Biochemist: The target is a putative pre-16S rRNA nuclease from Actinomycetes.

Target sequence: MPDGTRLGLDWGKARIGVAAANAGTTFAYPVETVTAGPDELQRLVSIVREFEPGVIYVGLPLTLKGERSFAAEFVLGKAAALAAVVAPVHVRLVDERMSTASASRSLGSAGRRAKQQRSVIDQAAAVEILQRAIDAEERDGEPVGEPAPKEEL

Starting minibinder: DFDYEKLSDKQKLNLYRMAKYVLKLYEKSKNKGLSAKEFLQEIFEKERKAFKDEEFRKEFEKVFEKLLKAQ

Folding the sequences together gives this model.
Amino acid sequence: MPDGTRLGLDWGKARIGVAAANAGTTFAYPVETVTAGPDELQRLVSIVREFEPGVIYVGLPLTLKGERSFAAEFVLGKAAALAAVVAPVHVRLVDERMSTASASRSLGSAGRRAKQQRSVIDQAAAVEILQRAIDAEERDGEPVGEPAPKEEL
Amino acid sequence: DFDYEKLSDKQKLNLYRMAKYVLKLYEKSKNKGLSAKEFLQEIFEKERKAFKDEEFRKEFEKVFEKLLKAQ
């Protein structure tokens, strides 16, 4: 069991869903929806300082065949930028194929009217991403997924 | 071992955040006929890994009840 707090991110182009699991627990819960844009990293750094996580899991939206889409390339770039500013906190990418978050993103999540409802949906996706990563950690006995790429590939 | 008295202020706040989320789940399920205590016991069973520590369950229940009364 990893000892530290874990964070989970659902990194969209407009919004970033944030979830956490407290140190010593495997229960993921929603934290915040961060507005994407020029101040996103500053806000994420503040959240990281508040929670002091040992690892941050970022969902990687691969195609059902495991191919990198434009969405996956977007997330890879964002994860790399985050990793650079939160070091030595580890940032890891986790496969979100067949998740509720991935299915909703593929279908273009329509029909939500209130900004607050969209915020809740993004937070729920982050919770699913984090909970799946934690469940896999329990099976494997170590952090899962791939380390975030370095900014200069 | 869980020990509430060793938690930092940030860790105590996170415990309240977790309990607030569980309270929201309870509010959504109230028409199932469960009391708050019964609902919490259902959560403890469903999330056995997260709630395996007896002292953690006791402290979490205290925080949950405080939040429930504060409504």

Structural biologist: All the structures and changes in binding we discuss come from computation, not measurement.

Biochemist: What does p.Met18Glu do in the binder's first helix?

Structural biologist: Predicted binding is greatly reduced. Met18 rests against the target's Phe27 and Tyr29, whereas the glutamate mutant has no reliable placement on the target. A flexible, nonpolar side chain suits those rings, and burying a charge there is probably costly. The starting design remains the parent.

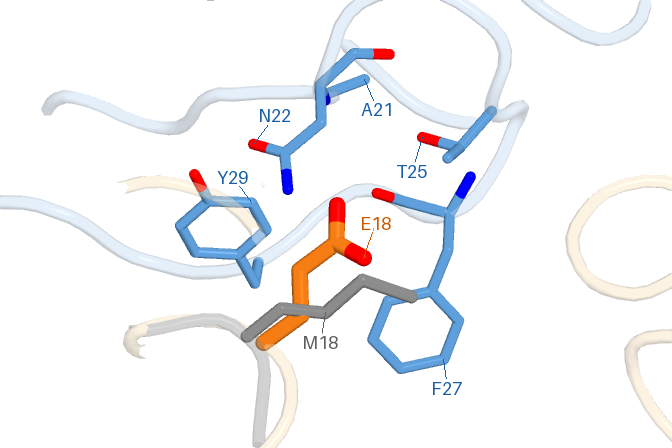
The p.Met18Glu mutant overlaid on the parent's pose near target Phe27 and Tyr29, with the old side chain gray, the new one orange and target residues blue. Dashes in these pictures mark polar contacts in a single prediction; the discussion ignores those that don't recur across predictions.

Biochemist: And p.Glu47Trp, in a binder loop?

Structural biologist: That mutant is a far poorer predicted binder. Glu47 lies against the target's Phe27, and with tryptophan no convincing complex emerges. An aromatic partner for phenylalanine sounds attractive, but this spot may depend on the particular shape of glutamate.

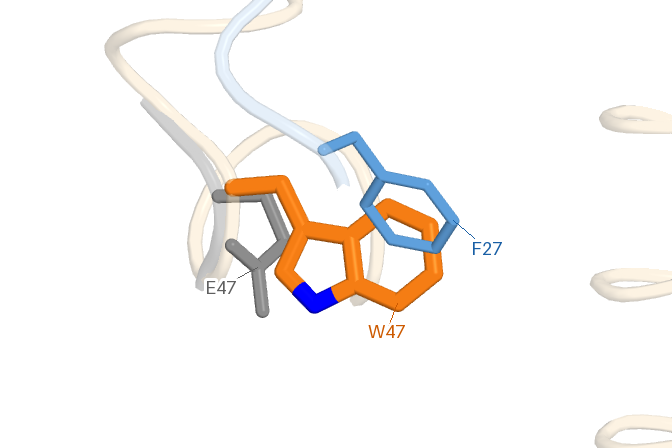
The p.Glu47Trp mutant overlaid on the parent's pose beside target Phe27.

Biochemist: How does p.Lys30Leu fare, in the first helix?

Structural biologist: Predicted binding is improved, and this mutant becomes the parent. Neither side chain has a lasting contact with the target, although the backbone of binder Ala50 gains a hydrogen bond to target Thr25. Any effect seems indirect, perhaps through leucine steadying the binder's own fold.

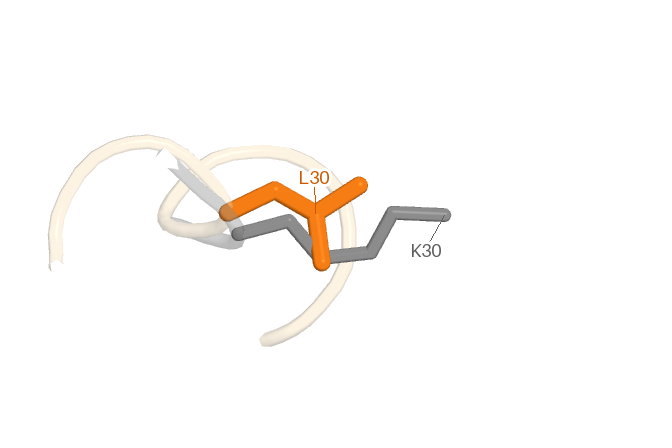
The p.Lys30Leu substitution, with the old binder overlaid on the new pose and no target residue close enough to draw.

Biochemist: What about p.Lys28Glu, in the same helix?

Structural biologist: It gives a poorer predicted binder, so the parent stays. Neither lysine nor glutamate engages the target consistently. Elsewhere, binder Tyr21 loses a contact with target Asp122, and the bond from binder Ala50 to target Thr25 disappears. The charge reversal may act at a distance, but the contacts offer no direct explanation.

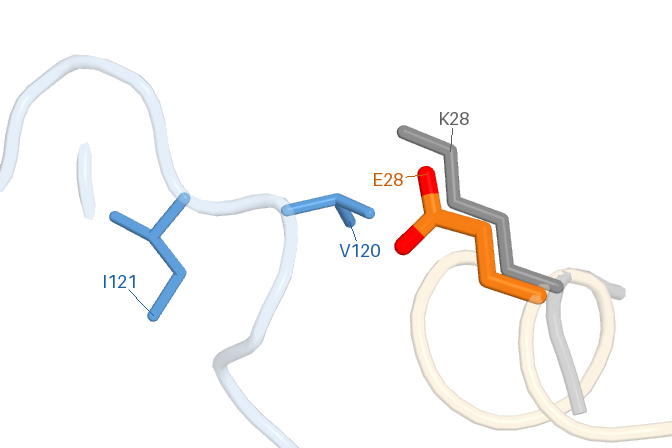
The p.Lys28Glu substitution near target Val120 and Ile121.

Biochemist: Earlier in that helix, what follows from p.Asn14His?

Structural biologist: Predicted binding is reduced. Asn14 hydrogen-bonds through its backbone to target Asn22 and nestles against target Phe51, while the histidine mutant cannot be placed with confidence. Histidine has the same backbone groups, so I suspect its ring is a poor substitute for the compact, neutral amide.

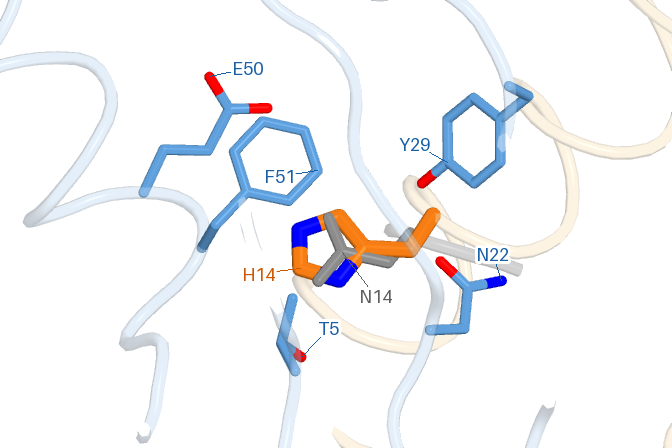
The p.Asn14His substitution among target Asn22, Tyr29, Glu50 and Phe51.

Biochemist: What happens with p.Phe56Tyr in the binder's third helix?

Structural biologist: Predicted binding is essentially unchanged, and the parent is kept. Phe56 sits against target Thr25, but tyrosine only grazes Thr25 and Asn22, and the binder shifts. Binder Leu25 now meets target Phe27, and binder Glu47 hydrogen-bonds to target Thr26. In exchange, binder Ala50 loses its contacts with target Thr25 and Phe27, and binder Tyr21 leaves target Asp122. The gains and losses appear to cancel.

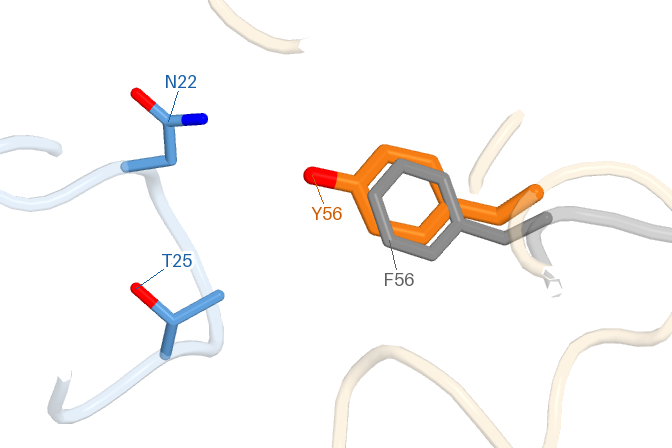
The p.Phe56Tyr substitution near target Asn22 and Thr25, with the old binder overlaid on the new pose.

Biochemist: What does p.Met18Glu do now that the parent carries Leu30?

Structural biologist: The result is again a much poorer predicted binder. Methionine's packing against target Phe27 and Tyr29 gives way to a complex with no dependable arrangement. Whatever binder Leu30 contributes, it does not make up for that.

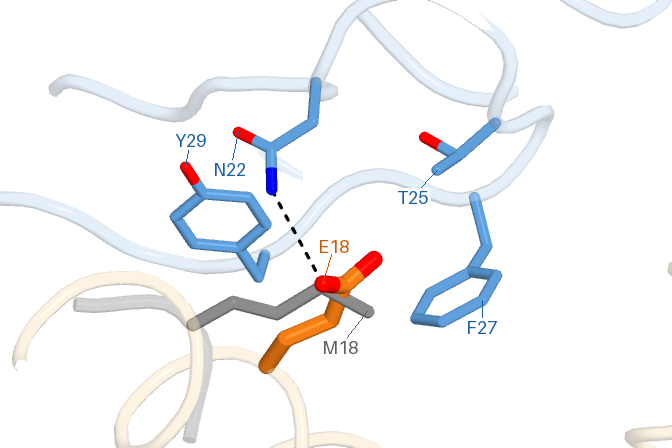
The p.Met18Glu substitution beside target Asn22, Thr25, Phe27 and Tyr29.

Biochemist: And p.Leu13Arg, in the first helix?

Structural biologist: This is a better predicted binder, and it takes over as parent. Leu13 only brushes Glu50, on a target helix, whereas arginine forms a salt bridge with it. A long, positive side chain plausibly suits that acid. The binder shifts, giving up the contacts from its Tyr21 to target Asp122 and its Ala50 to target Thr25, so those seem dispensable.

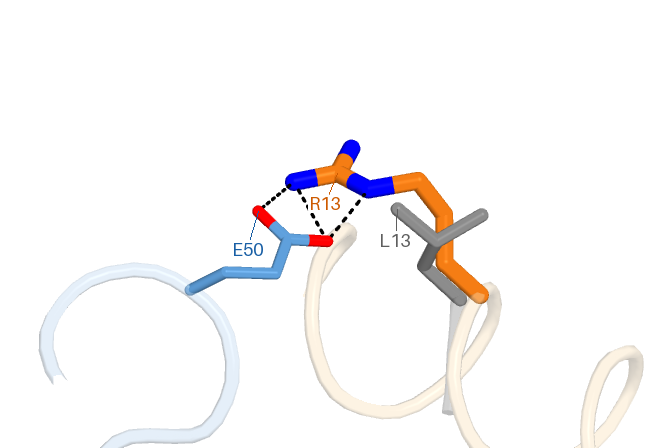
The p.Leu13Arg substitution beside target Glu50.

Biochemist: How about p.Leu15Ile, two residues along?

Structural biologist: Predicted binding is sharply reduced. Leu15 makes only glancing contact with target Asn22, and isoleucine makes none that persists. Three neighbouring interactions also go: binder Lys10 packing with target Glu52, the bond from binder Asn14 to target Asn22, and binder Arg17 packing with target Glu50. Isoleucine branches next to the backbone, which may disturb how this helix presents its other side chains.

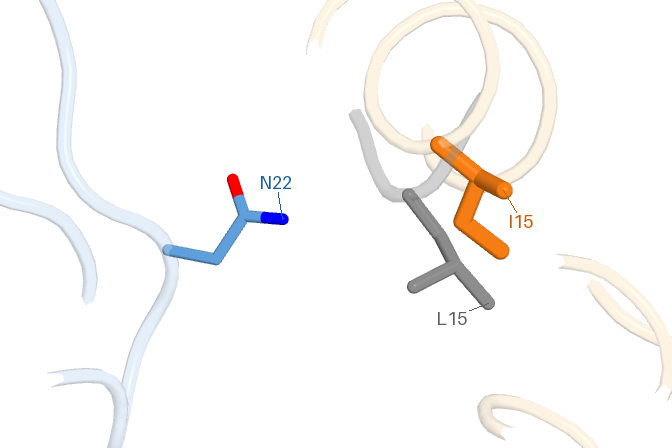
The p.Leu15Ile substitution near target Asn22.

Biochemist: What comes of p.Arg13Lys?

Structural biologist: The lysine mutant is a poorer predicted binder. The salt bridge from Arg13 to target Glu50 vanishes, with no steady contact replacing it. Positive charge alone seems insufficient, and arginine's longer reach and broad guanidinium group probably matter.

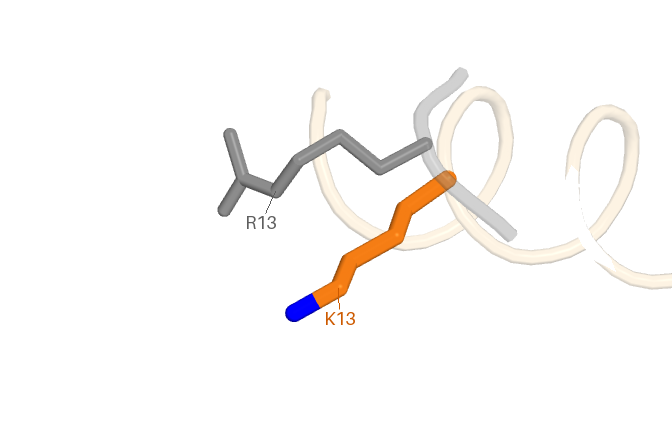
The p.Arg13Lys substitution, with the old binder overlaid on the new pose and no target residue within drawing range.

Biochemist: And p.Asn14Asp?

Structural biologist: Here predicted binding is reduced. Aspartate keeps the backbone bond to target Asn22, but leans on that residue instead of target Phe51. Binder Lys10 rearranges too, trading its links to target Arg49, Glu50 and Glu52, including a salt bridge, for contacts with target Thr5 and Phe51. Taken with histidine, this suggests the position needs both asparagine's size and its neutrality.

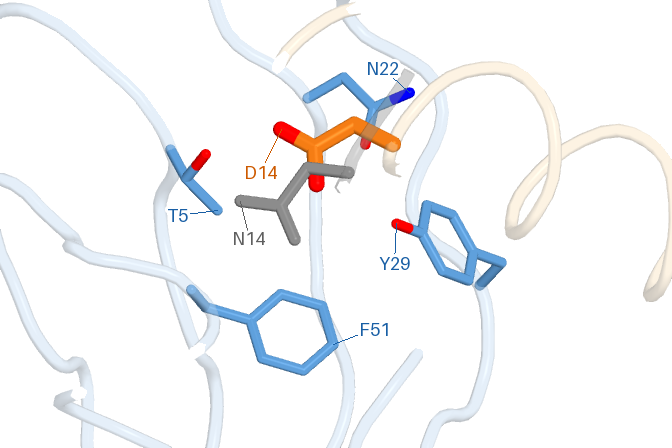
The p.Asn14Asp substitution among target Thr5, Asn22, Tyr29 and Phe51.

Biochemist: What is the effect of p.Leu15Pro?

Structural biologist: A large reduction in predicted binding. Leucine's light touch on target Asn22 is replaced by no credible binding arrangement at all. Proline lacks the backbone hydrogen a helix needs, so, as with isoleucine, the likely trouble is the shape of the helix.

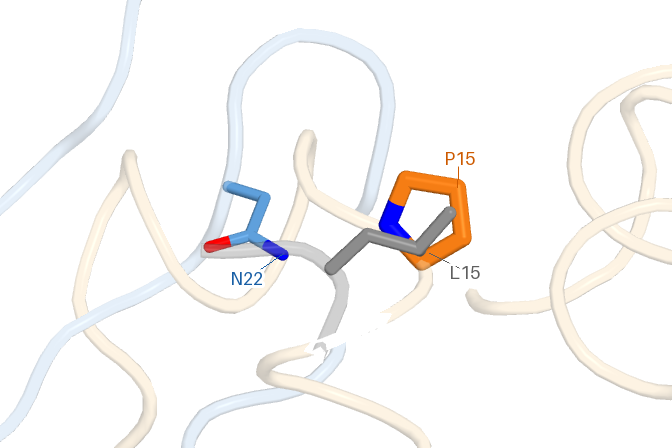
The p.Leu15Pro mutant overlaid on the parent's pose near target Asn22.

Biochemist: How does p.Arg13Tyr compare with the parent?

Structural biologist: It is a far poorer predicted binder. Tyrosine merely skims target Glu50, where arginine makes a salt bridge. An uncharged ring cannot replace that pairing, and of the four residues seen here, only arginine achieves it.

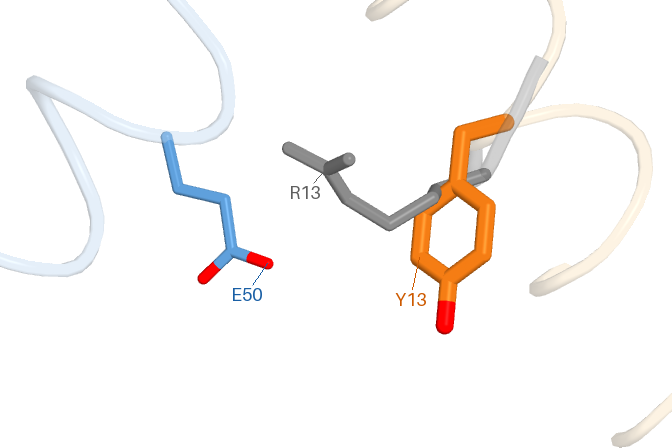
The p.Arg13Tyr substitution beside target Glu50.

Biochemist: Turning to the binder's loop, what about p.Lys49Gly?

Structural biologist: Predicted binding is strongly reduced. In this parent, Lys49 forms a salt bridge with Glu138 on a target helix, while glycine just grazes target Thr25. Glycine removes the charge and may also loosen the loop, and this mutant cannot separate those effects.

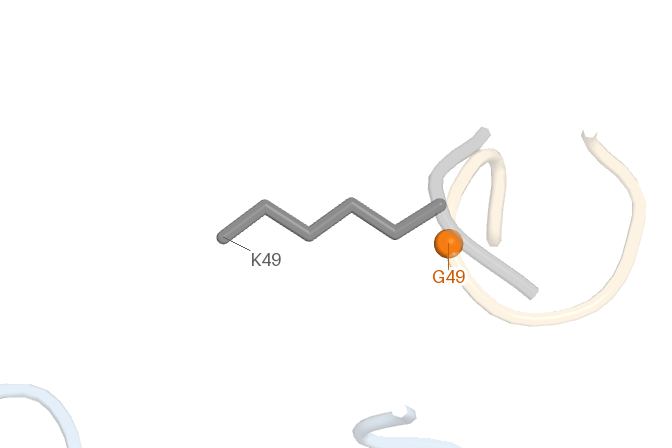
The p.Lys49Gly substitution, with the old binder overlaid on the new pose and no target residue near enough to show.

Biochemist: Back in the first helix, what does p.Met18Tyr give?

Structural biologist: A much poorer predicted binder. Methionine fits against target Phe27 and Tyr29, but the tyrosine mutant finds no trustworthy placement. Since both an acid and a rigid ring fare badly, the site probably needs a nonpolar chain that can bend between its neighbours.

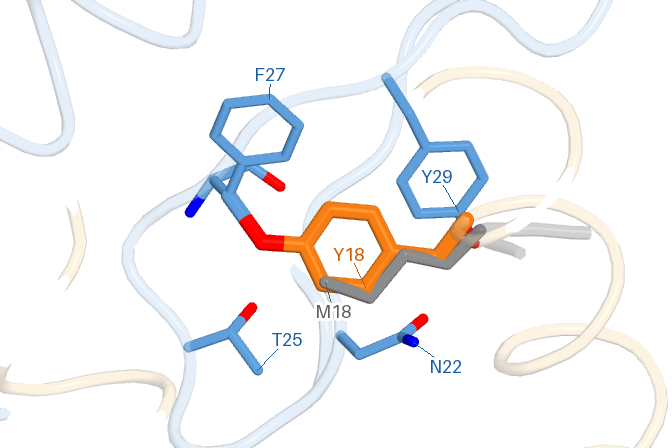
The p.Met18Tyr substitution beside target Asn22, Thr25, Phe27 and Tyr29.

Biochemist: And p.Glu47Asp, in the loop?

Structural biologist: Predicted binding is greatly reduced. Aspartate still touches target Phe27, but the binder shifts, and its Lys10 loses a hydrogen bond to the backbone of target Arg49 and packing with target Glu50. Perhaps the shorter chain keeps its contact only by moving the binder. Alongside tryptophan, that points to a narrow tolerance for size and shape.

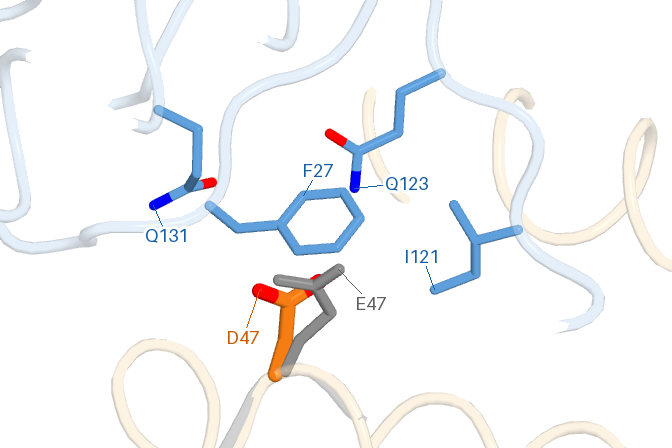
The p.Glu47Asp substitution near target Phe27, Ile121, Gln123 and Gln131, with the old binder overlaid on the new pose.

Biochemist: What does p.Ala50Ser do in that loop?

Structural biologist: Predicted binding is improved, making this mutant the parent. Ala50 touches target Phe27 and bonds through its backbone to target Thr26. Serine instead packs against target Thr25 and hydrogen-bonds to Thr26 itself and to the backbone of Thr26 and Phe27. A small hydroxyl seems well matched to the polar groups of this target loop, even though binder Phe51 loses contact with target Phe27.

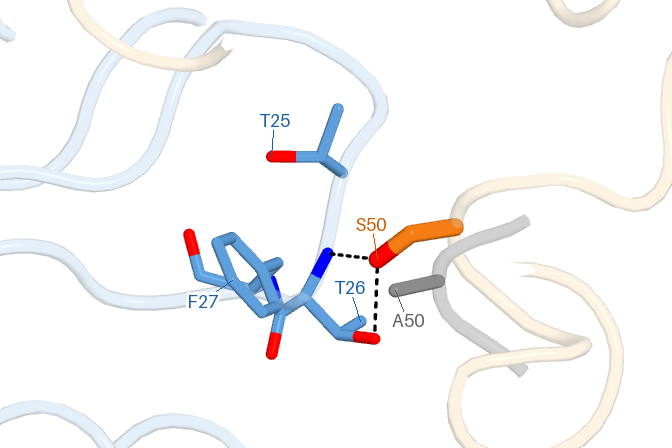
The p.Ala50Ser substitution beside target Thr25, Thr26 and Phe27.

Biochemist: What about p.Tyr21Ala, in the first helix?

Structural biologist: That makes a poorer predicted binder. Tyr21 spans the target's Phe27, Tyr29 and Pro30, while alanine reaches only Tyr29. A methyl group presumably leaves too much of this nonpolar surface uncovered.

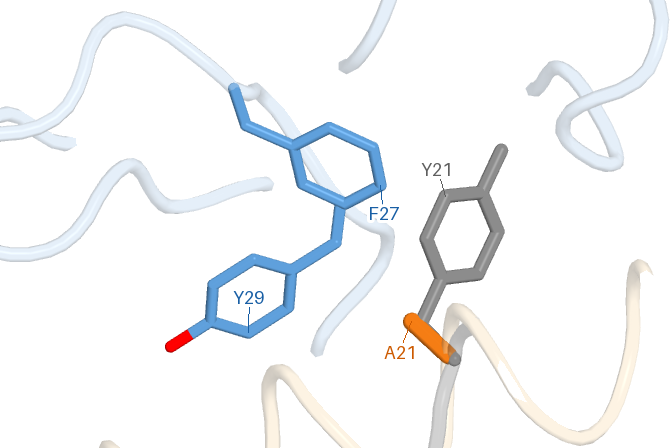
The p.Tyr21Ala substitution near target Phe27 and Tyr29, with the old binder overlaid on the new pose.

Biochemist: And p.Met18Glu in the parent with Ser50?

Structural biologist: Once more, predicted binding is greatly reduced. Met18 here contacts target Asn22 and Thr25 as well as Phe27 and Tyr29, and glutamate leaves the complex without a reliable structure. The apparent need for methionine persists despite the changes around it.

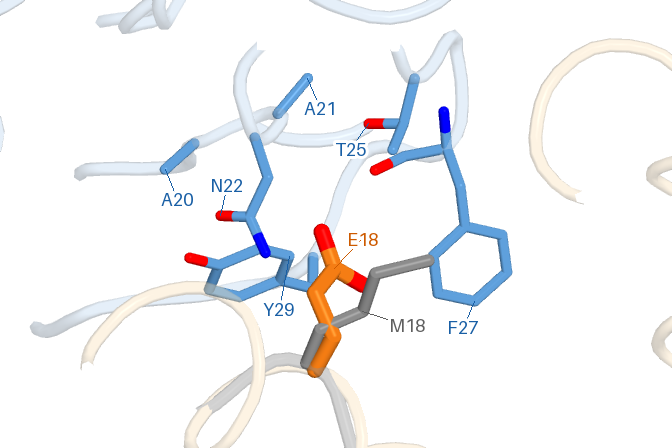
The p.Met18Glu mutant overlaid on the parent's pose near target Asn22, Thr25, Phe27 and Tyr29.

Biochemist: Which design comes out best overall?

Structural biologist: The one carrying p.Leu13Arg, p.Lys30Leu and p.Ala50Ser. It is a far better predicted binder than the starting design, and its interface is modelled with confidence.

Final sequence: DFDYEKLSDKQKRNLYRMAKYVLKLYEKSLNKGLSAKEFLQEIFEKERKSFKDEEFRKEFEKVFEKLLKAQ

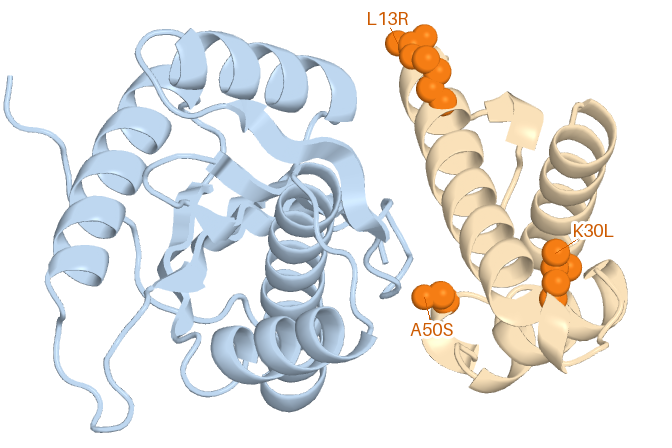
The whole final complex, with the target pale blue, the binder pale orange and the side chains that differ from the start as orange spheres.

Biochemist: So what does this target want from a binder?

Structural biologist: The predictions favor nonpolar cover for the target's Phe27, Tyr29 and Pro30, supplied by a flexible methionine at binder position 18 and a broad ring at 21. Binder Val22 and Glu47 also lie against target Phe27.

Beside that patch, they favor positive side chains facing the target's acids. Binder Arg13 and Arg17 pair with target Glu50, and binder Lys10 with target Glu52, though of these only position 13 is varied directly. A compact, neutral asparagine suits binder position 14, against target Phe51. The target loop from Thr25 to Phe27 is best met by a small hydroxyl at binder position 50, while phenylalanine and tyrosine do about equally well at 56.

Positions with little direct contact matter too, with leucine preferred at binder positions 15 and 30, and lysine over glutamate at 28. The predictions argue against an acid or a bulky ring at 18, trimming 21 to alanine, glycine at 49, and isoleucine or proline at 15. Even conservative substitutions call for care: lysine for Arg13, aspartate for Asn14 and aspartate for Glu47 all reduce predicted binding.